Interviewer: The binder covers a surface of beta strands and neighbouring loops on a cupin from Actinomycetes.

The target sequence, possibly one domain of the protein, is: MNVQKITTADGSWTAVGDRRIYVNDLIDAASWPDAKMTVGFARLDKGESMDISFPYDEVLIVTKGSYTVRTVGGETLTAGPGEAIYLPGGTSNASWAEEDTEMVYVANPPEVYAEHVAASAGA

The starting design, a 69-residue minibinder, is: SLYMEFHEVLKALENSDDPEDKRAYIIFDKLFDKYVEYRIVKGKNSPEAKKYQRKLNKIAKKYKKKFGL

Predicted complex (target, then binder):
């Protein structure tokens, strides 16, 4: 597999339910069976939120805006452009966009990510 | 989102010099912890999450008015 560049113009944007949260998986288990990570882009309108309780590890890298995570247990972390938040698999966190936000997400392992996304979509 | 609303109230309480608001901060912070936990574990529409949401909303309404939020 060759070195790849991915951009927000690539792939396909999918809404998360009926919220103004959009995701775009560019490197995933379906497209890249040997990949060690899922990599994609997210966009969130200001005030949109996610309840995070994932069986995989994820890094959120903020490229625009401001994103806040509050852990179960009360720790609150806010990331702006150029900052990242590491979400260990099995942790539970509230999260929300303080303003219109864009980010890169990196998730591991890709097969666990794919199974979780399929189960959430009812596939 | 309610998360952003509750967080905004929590920050205002934390930053206030009023001793009553600092006591309210401790209470609100603990209720927020319970809301997050129950919302994620039981679902946002569960009786438990709704109970803590109502408690937080009541306090938030008071302090949003006080702080002009």

How do they meet?

Designer: Every structure and change in binding here is computed, not measured. On the binder's first helix, Y3, M4 and H7 gather around target W96. On its second, D29 and D33 form salt bridges with target R70, R39 pairs with target D51, and F32, V36 and I40 supply nonpolar contacts.

Interviewer: The first trial is E37->P, where the glutamate rests against target V72. Do you estimate that it strengthens, weakens or preserves binding?

Designer: Preserves it, by this estimate, so the start remains the working design. Proline still touches target V72, though two contacts elsewhere disappear. It often strains a helix, but seems tolerated here.

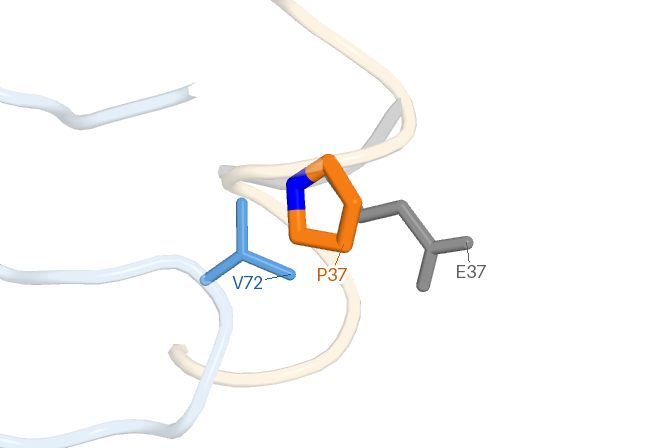
E37->P beside target V72, with the old side chain gray, the new one orange and the target residue blue. Throughout, dashed lines are the polar contacts of just the one model drawn; some don't hold up in repeat predictions, and the text doesn't count them.

Interviewer: Next come Y3->L, E37->W, R39->K and I40->L. Binder Y3 touches target S49, A94 and W96 and hydrogen-bonds to D51, while the others meet target V72, D51, S92 and N93. Is this a gain-of-binding variant?

Designer: No, it loses a great deal of predicted binding. Binder L3 keeps target A94 and W96 but gives up S49 and D51, and binder K39 retains only its salt bridge. Losing tyrosine's ring and hydroxyl is a plausible cause, though not an isolated one.

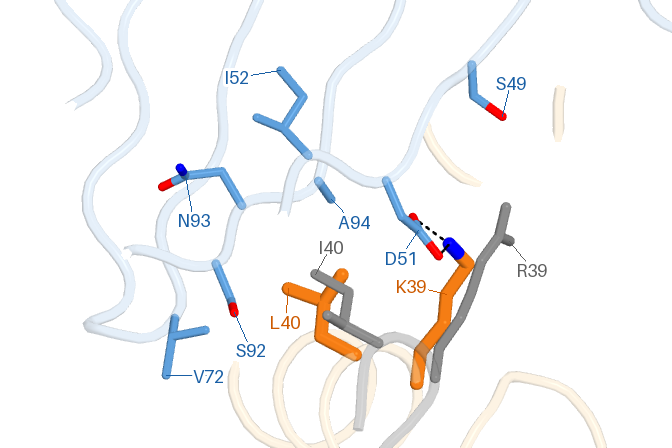
I40->L and R39->K near target D51, S92 and N93.

Interviewer: Take Y3->K, D33->N and I40->V. Besides the tyrosine, this replaces an aspartate paired with target R70 and an isoleucine on target D51, S92 and N93. How does it stack up against the working design?

Designer: Far behind it, as modelled. Binder K3 gains a salt bridge to target D51 and binder V40 adds target A94, but the asparagine offers target R70 only a hydrogen bond. The new contacts apparently cannot repay the lost ring and charge.

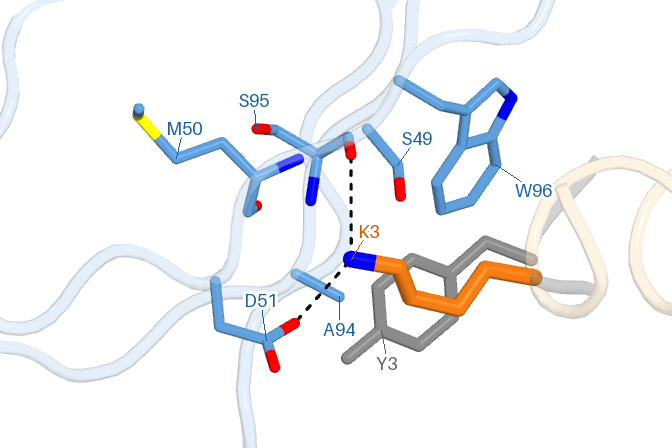
Y3->K among target M50, D51, S95 and W96.

Interviewer: In L10->M, F32->A and V36->F, the leucine grazes target R70, the phenylalanine leans on it, and the valine covers target A94. What is your estimate for binding?

Designer: Weaker, by this estimate. Binder M10 and A32 scarcely reach target R70, while binder F36 meets both it and target A94. A ring one turn along may be a poor replacement for the one removed.

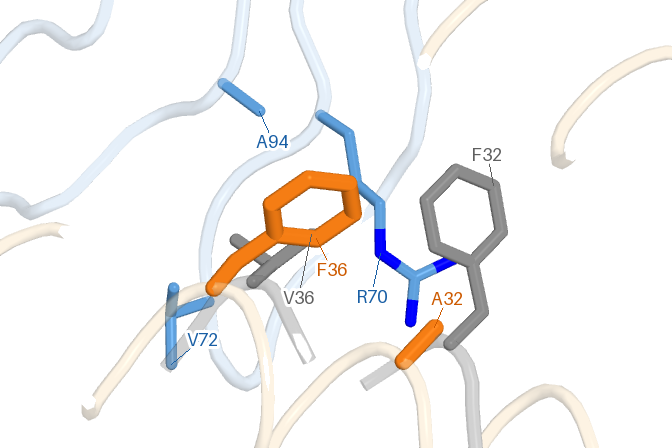
V36->F and F32->A with target R70, V72 and A94.

Interviewer: Now F32->W, D33->N, E37->W and I40->L. The first two original residues contact target R70, the third V72, and the fourth D51, S92 and N93. Should this count as a gain?

Designer: No, predicted binding falls. Binder W32 adds contact with target W96, but position 33 loses its salt bridge and binder W37 only brushes target V72. Both variants carrying D33->N fare poorly, which suggests the charge matters without proving it.

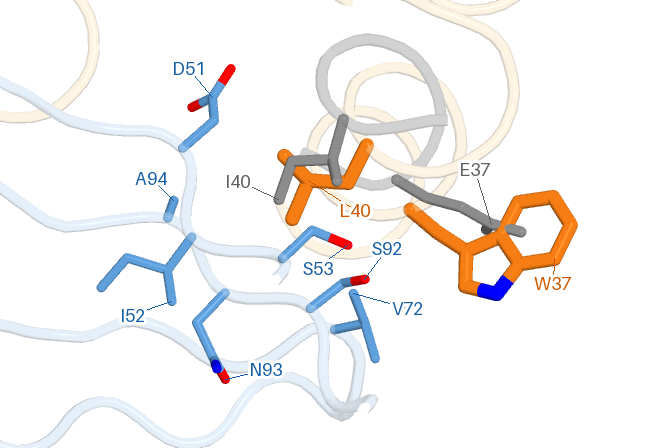
I40->L and E37->W near target D51, V72, S92 and N93.

Interviewer: How does F32->W alone, replacing the ring against target R70, compare with the working design?

Designer: Ahead of it in predicted binding, and it is carried forward. The tryptophan spans target R70 and W96, and binder D33 and V36 now touch target V72. The broader ring probably suits arginine's flat, charged end while reaching an aromatic neighbour. Its companions in the previous trial evidently masked that benefit.

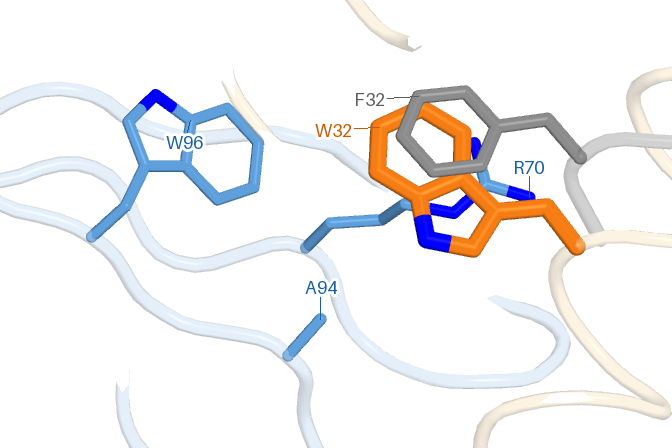
F32->W with target R70, A94 and W96.

Interviewer: Consider H7->N, W32->M, E37->V and F67->L. The histidine touches target W96, the tryptophan R70 and W96, and the glutamate V72; binder F67 has no lasting target contact. Is binding strengthened, weakened or preserved?

Designer: Weakened, the prediction says. Binder N7 and V37 keep their predecessors' partners, but binder M32 reaches only target R70. Losing the span to target W96 is the likeliest cost.

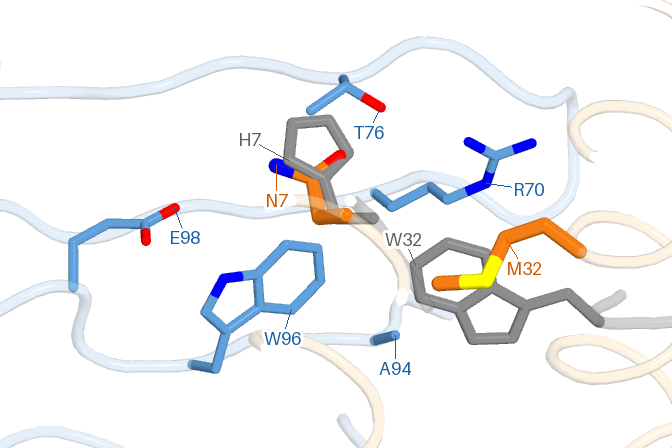
H7->N and W32->M near target R70, T76 and W96.

Interviewer: What of V36->I, E37->V and V41->K? Binder V36 and E37 lie against target V72, while binder V41 has no regular partner. Does this gain binding?

Designer: Yes, it is predicted to, and all three substitutions join the working design. Binder I36 reaches target R70, V72, N93 and A94. Binder V37 stays on target V72, and the lysine finds no stable contact. Isoleucine's extra carbon may fill the interface better, although the credit cannot be divided.

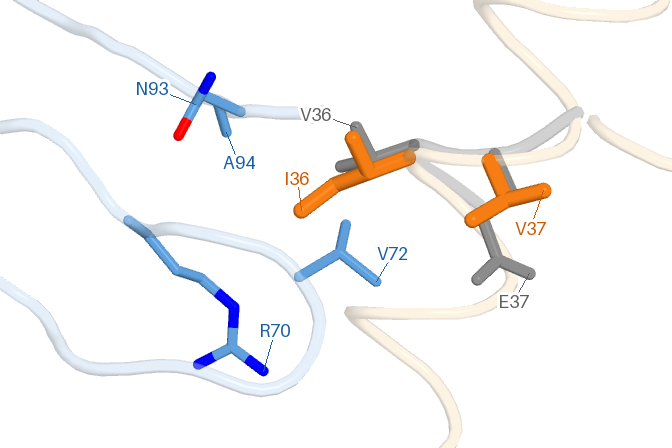
V36->I and E37->V against target R70, V72, N93 and A94.

Interviewer: Next are H7->N, E8->K, Y35->K and R39->S. Here the histidine touches target T76 and W96, the arginine pairs with target D51, and the other two lack steady partners. Where does this variant stand?

Designer: Ahead, as computed, and it becomes the working design. Binder K35 takes over the salt bridge to target D51, while binder S39 hydrogen-bonds to the same aspartate. Binder Y3 and I36 also settle against it, and binder N7 retains target W96. A closer fit around that acid may explain the gain.

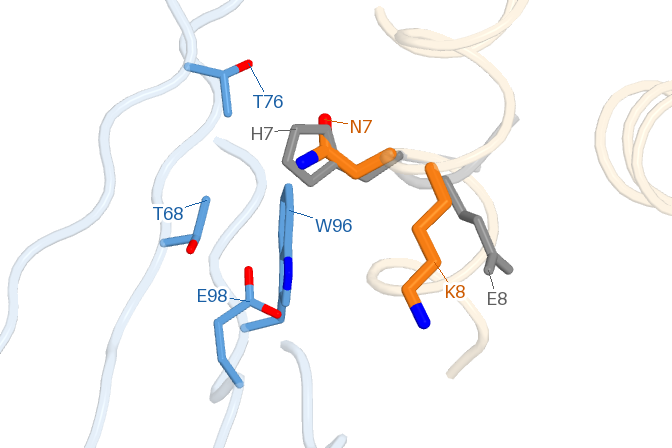
H7->N and E8->K near target T76, W96 and E98.

Interviewer: Could you estimate the effect of L10->A, W32->M, K51->F and F67->L? The leucine skims target R70 and the tryptophan spans target R70 and W96. Binder K51 and F67, on the third helix, have no steady target contact.

Designer: Binding weakens, by this estimate. Methionine again misses target W96, the other new residues hold no contact, and binder K35 loses its salt bridge. The missing ring and charge pair could both contribute.

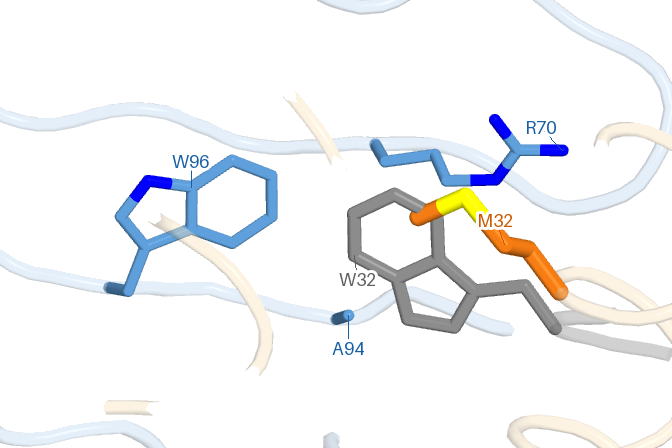
W32->M with target R70, A94 and W96.

Interviewer: Is K51->Y alone, at that position off the interface, a gain-of-binding substitution?

Designer: No, it is neutral in the prediction and is not kept. Tyrosine makes no lasting target contact either, which probably explains the indifference.

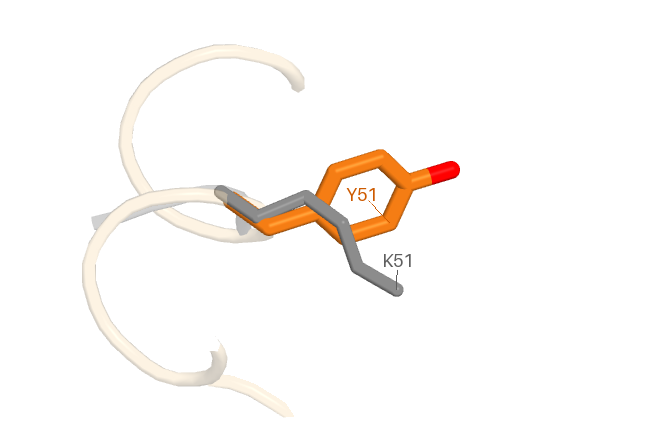
K51->Y, with no target residue close enough to draw.

Interviewer: Then N7->L, I36->M and K44->M. The asparagine touches target W96, and the isoleucine now covers target D51, V72 and S92 through A94. Binder K44, in a loop, pairs with target D18 near R19. How does this compare?

Designer: Behind the working design in predicted binding. Binder L7 adds target T76, binder M36 trades target S92 for R70, and binder M44 rests on target R19 without a salt bridge. The lost charge or methionine's flexibility might be responsible, but the contacts do not settle it.

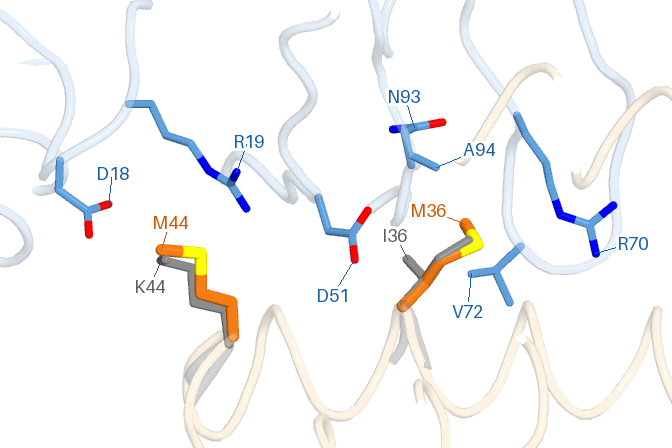
I36->M and K44->M near target D18, R19, D51 and R70.

Interviewer: I40->V shortens a side chain lying on target D51, I52, S53 and S92. Would you expect stronger, weaker or similar binding?

Designer: Similar, by this estimate, so isoleucine stays. Valine loses target S92 and keeps the rest, suggesting that contact is dispensable.

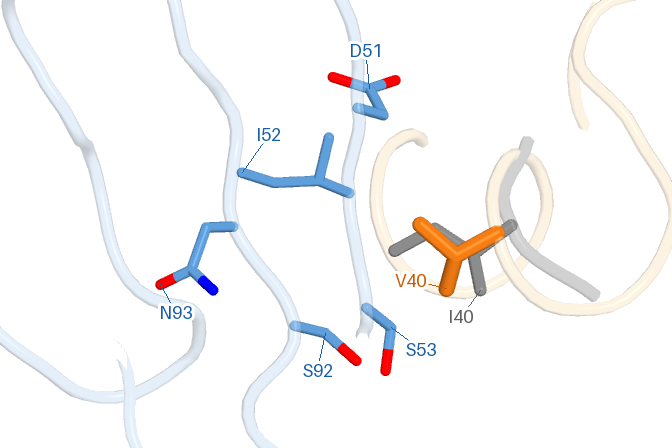
I40->V against target D51, I52, S53 and S92.

Interviewer: Now S1->I, L10->F, K35->E and K44->R. The serine hydrogen-bonds to target G47's backbone, the leucine grazes target R70, and the lysines pair with target D51 and D18 respectively. Is that a gain?

Designer: No, it loses binding in the model. Binder E35 puts a negative charge beside target D51, and binder S39 loses its hydrogen bond there. Repulsion is a reasonable suspect, even though binder R44 moves over to pair with that aspartate. The other two positions keep their neighbours.

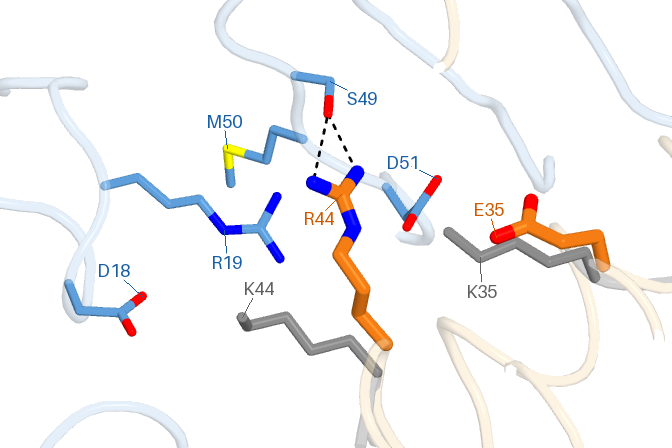
K44->R and K35->E near target D18, R19, S49 and D51.

Interviewer: S1->Y, Y3->W and W32->D replace the serine at target G47, the tyrosine bonded to target D51, and the ring across target R70 and W96. How does this stack up?

Designer: Far behind, according to the prediction. Binder Y1 lies on target K46 and G47, but binder W3 loses target S49 and D51. Binder D32 leaves target W96 and pairs with target R70, while binder D29 and D33 each lose a bond to that arginine. A third acid may simply compete with them.

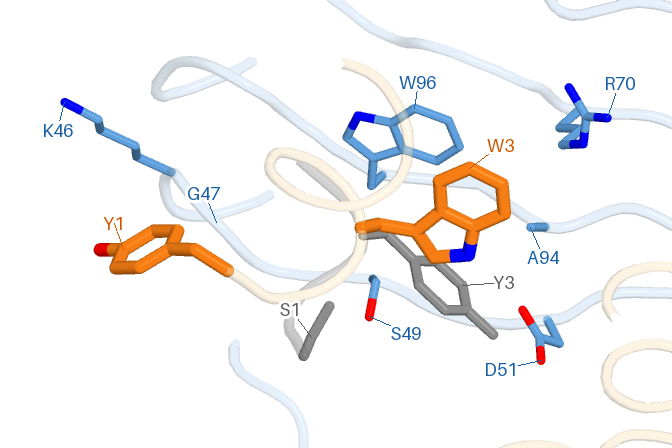
Y3->W and S1->Y near target K46, G47, D51 and W96.

Interviewer: K44->E reverses a charge that pairs with target D18 but sits near the positive target R19. What is your best estimate?

Designer: Predicted binding is preserved, and the working design keeps lysine. Glutamate pairs with target R19 instead, so this loop seems to offer a partner for either charge.

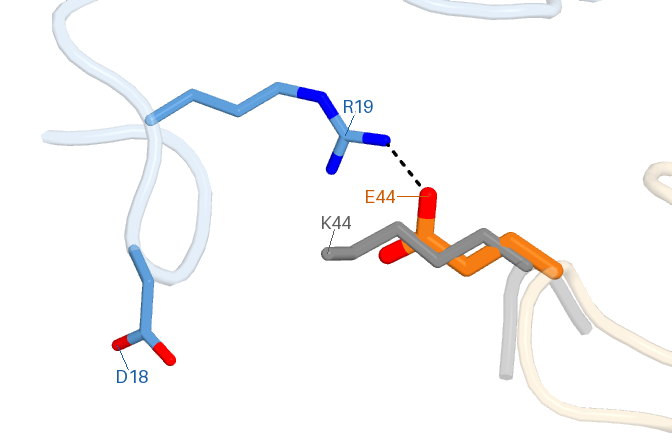
K44->E beside target D18 and R19.

Interviewer: Consider M4->N, W32->E, S39->P and I40->Y. The methionine touches target E98, the tryptophan target R70 and W96, and the serine and isoleucine both meet target D51. Does this variant gain binding?

Designer: No, the predicted loss is large. No reliable bound arrangement emerges, so the new contacts are unknown. Removing the tryptophan, putting proline in a helix and enlarging position 40 could each contribute.

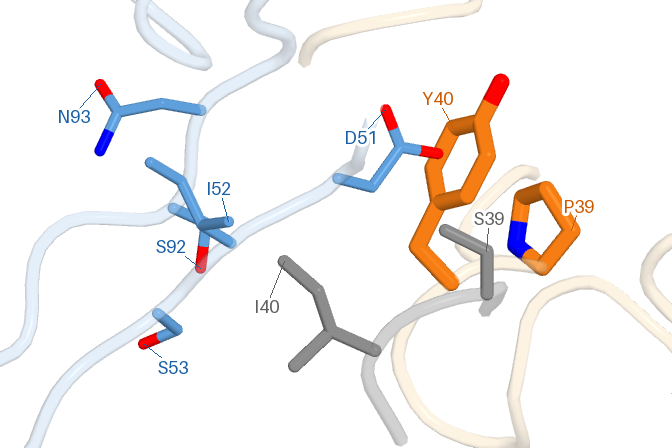
I40->Y and S39->P laid onto the earlier design's pose, near target D51, I52, S53 and S92.

Interviewer: Which design comes out best overall?

Designer: The one combining F32->W, then V36->I, E37->V and V41->K, then H7->N, E8->K, Y35->K and R39->S. Its predicted binding is far better than the start's, and its interface is modelled with confidence.

Its sequence is: SLYMEFNKVLKALENSDDPEDKRAYIIFDKLWDKKIVYSIKKGKNSPEAKKYQRKLNKIAKKYKKKFGL

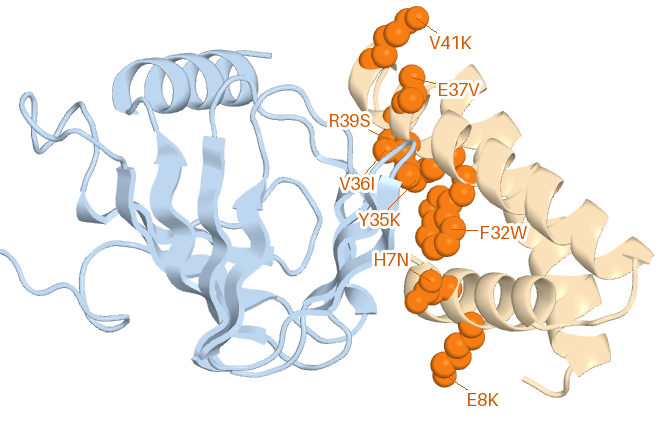
The final complex, with the target pale blue, the binder pale orange and side chains that differ from the start as orange spheres.

Interviewer: So what does this target want from a binder?

Designer: The predictions favor tryptophan at binder position 32, spanning target R70 and W96; that is the only gain traced to a single substitution. Evidence from combined changes supports tyrosine at 3, reaching target W96 and D51, and isoleucine at 36, between target V72 and A94. The best design meets target R70 with aspartates at 29 and 33, though 29 is never varied, and target D51 with lysine at 35 and serine at 39.

There is latitude elsewhere in the binder: isoleucine or valine at 40, either charge at 44, and lysine or tyrosine at 51. The predictions disfavor combinations that remove the ring at 32, replace the tyrosine at 3, neutralize the aspartate at 33 or place an acid beside target D51.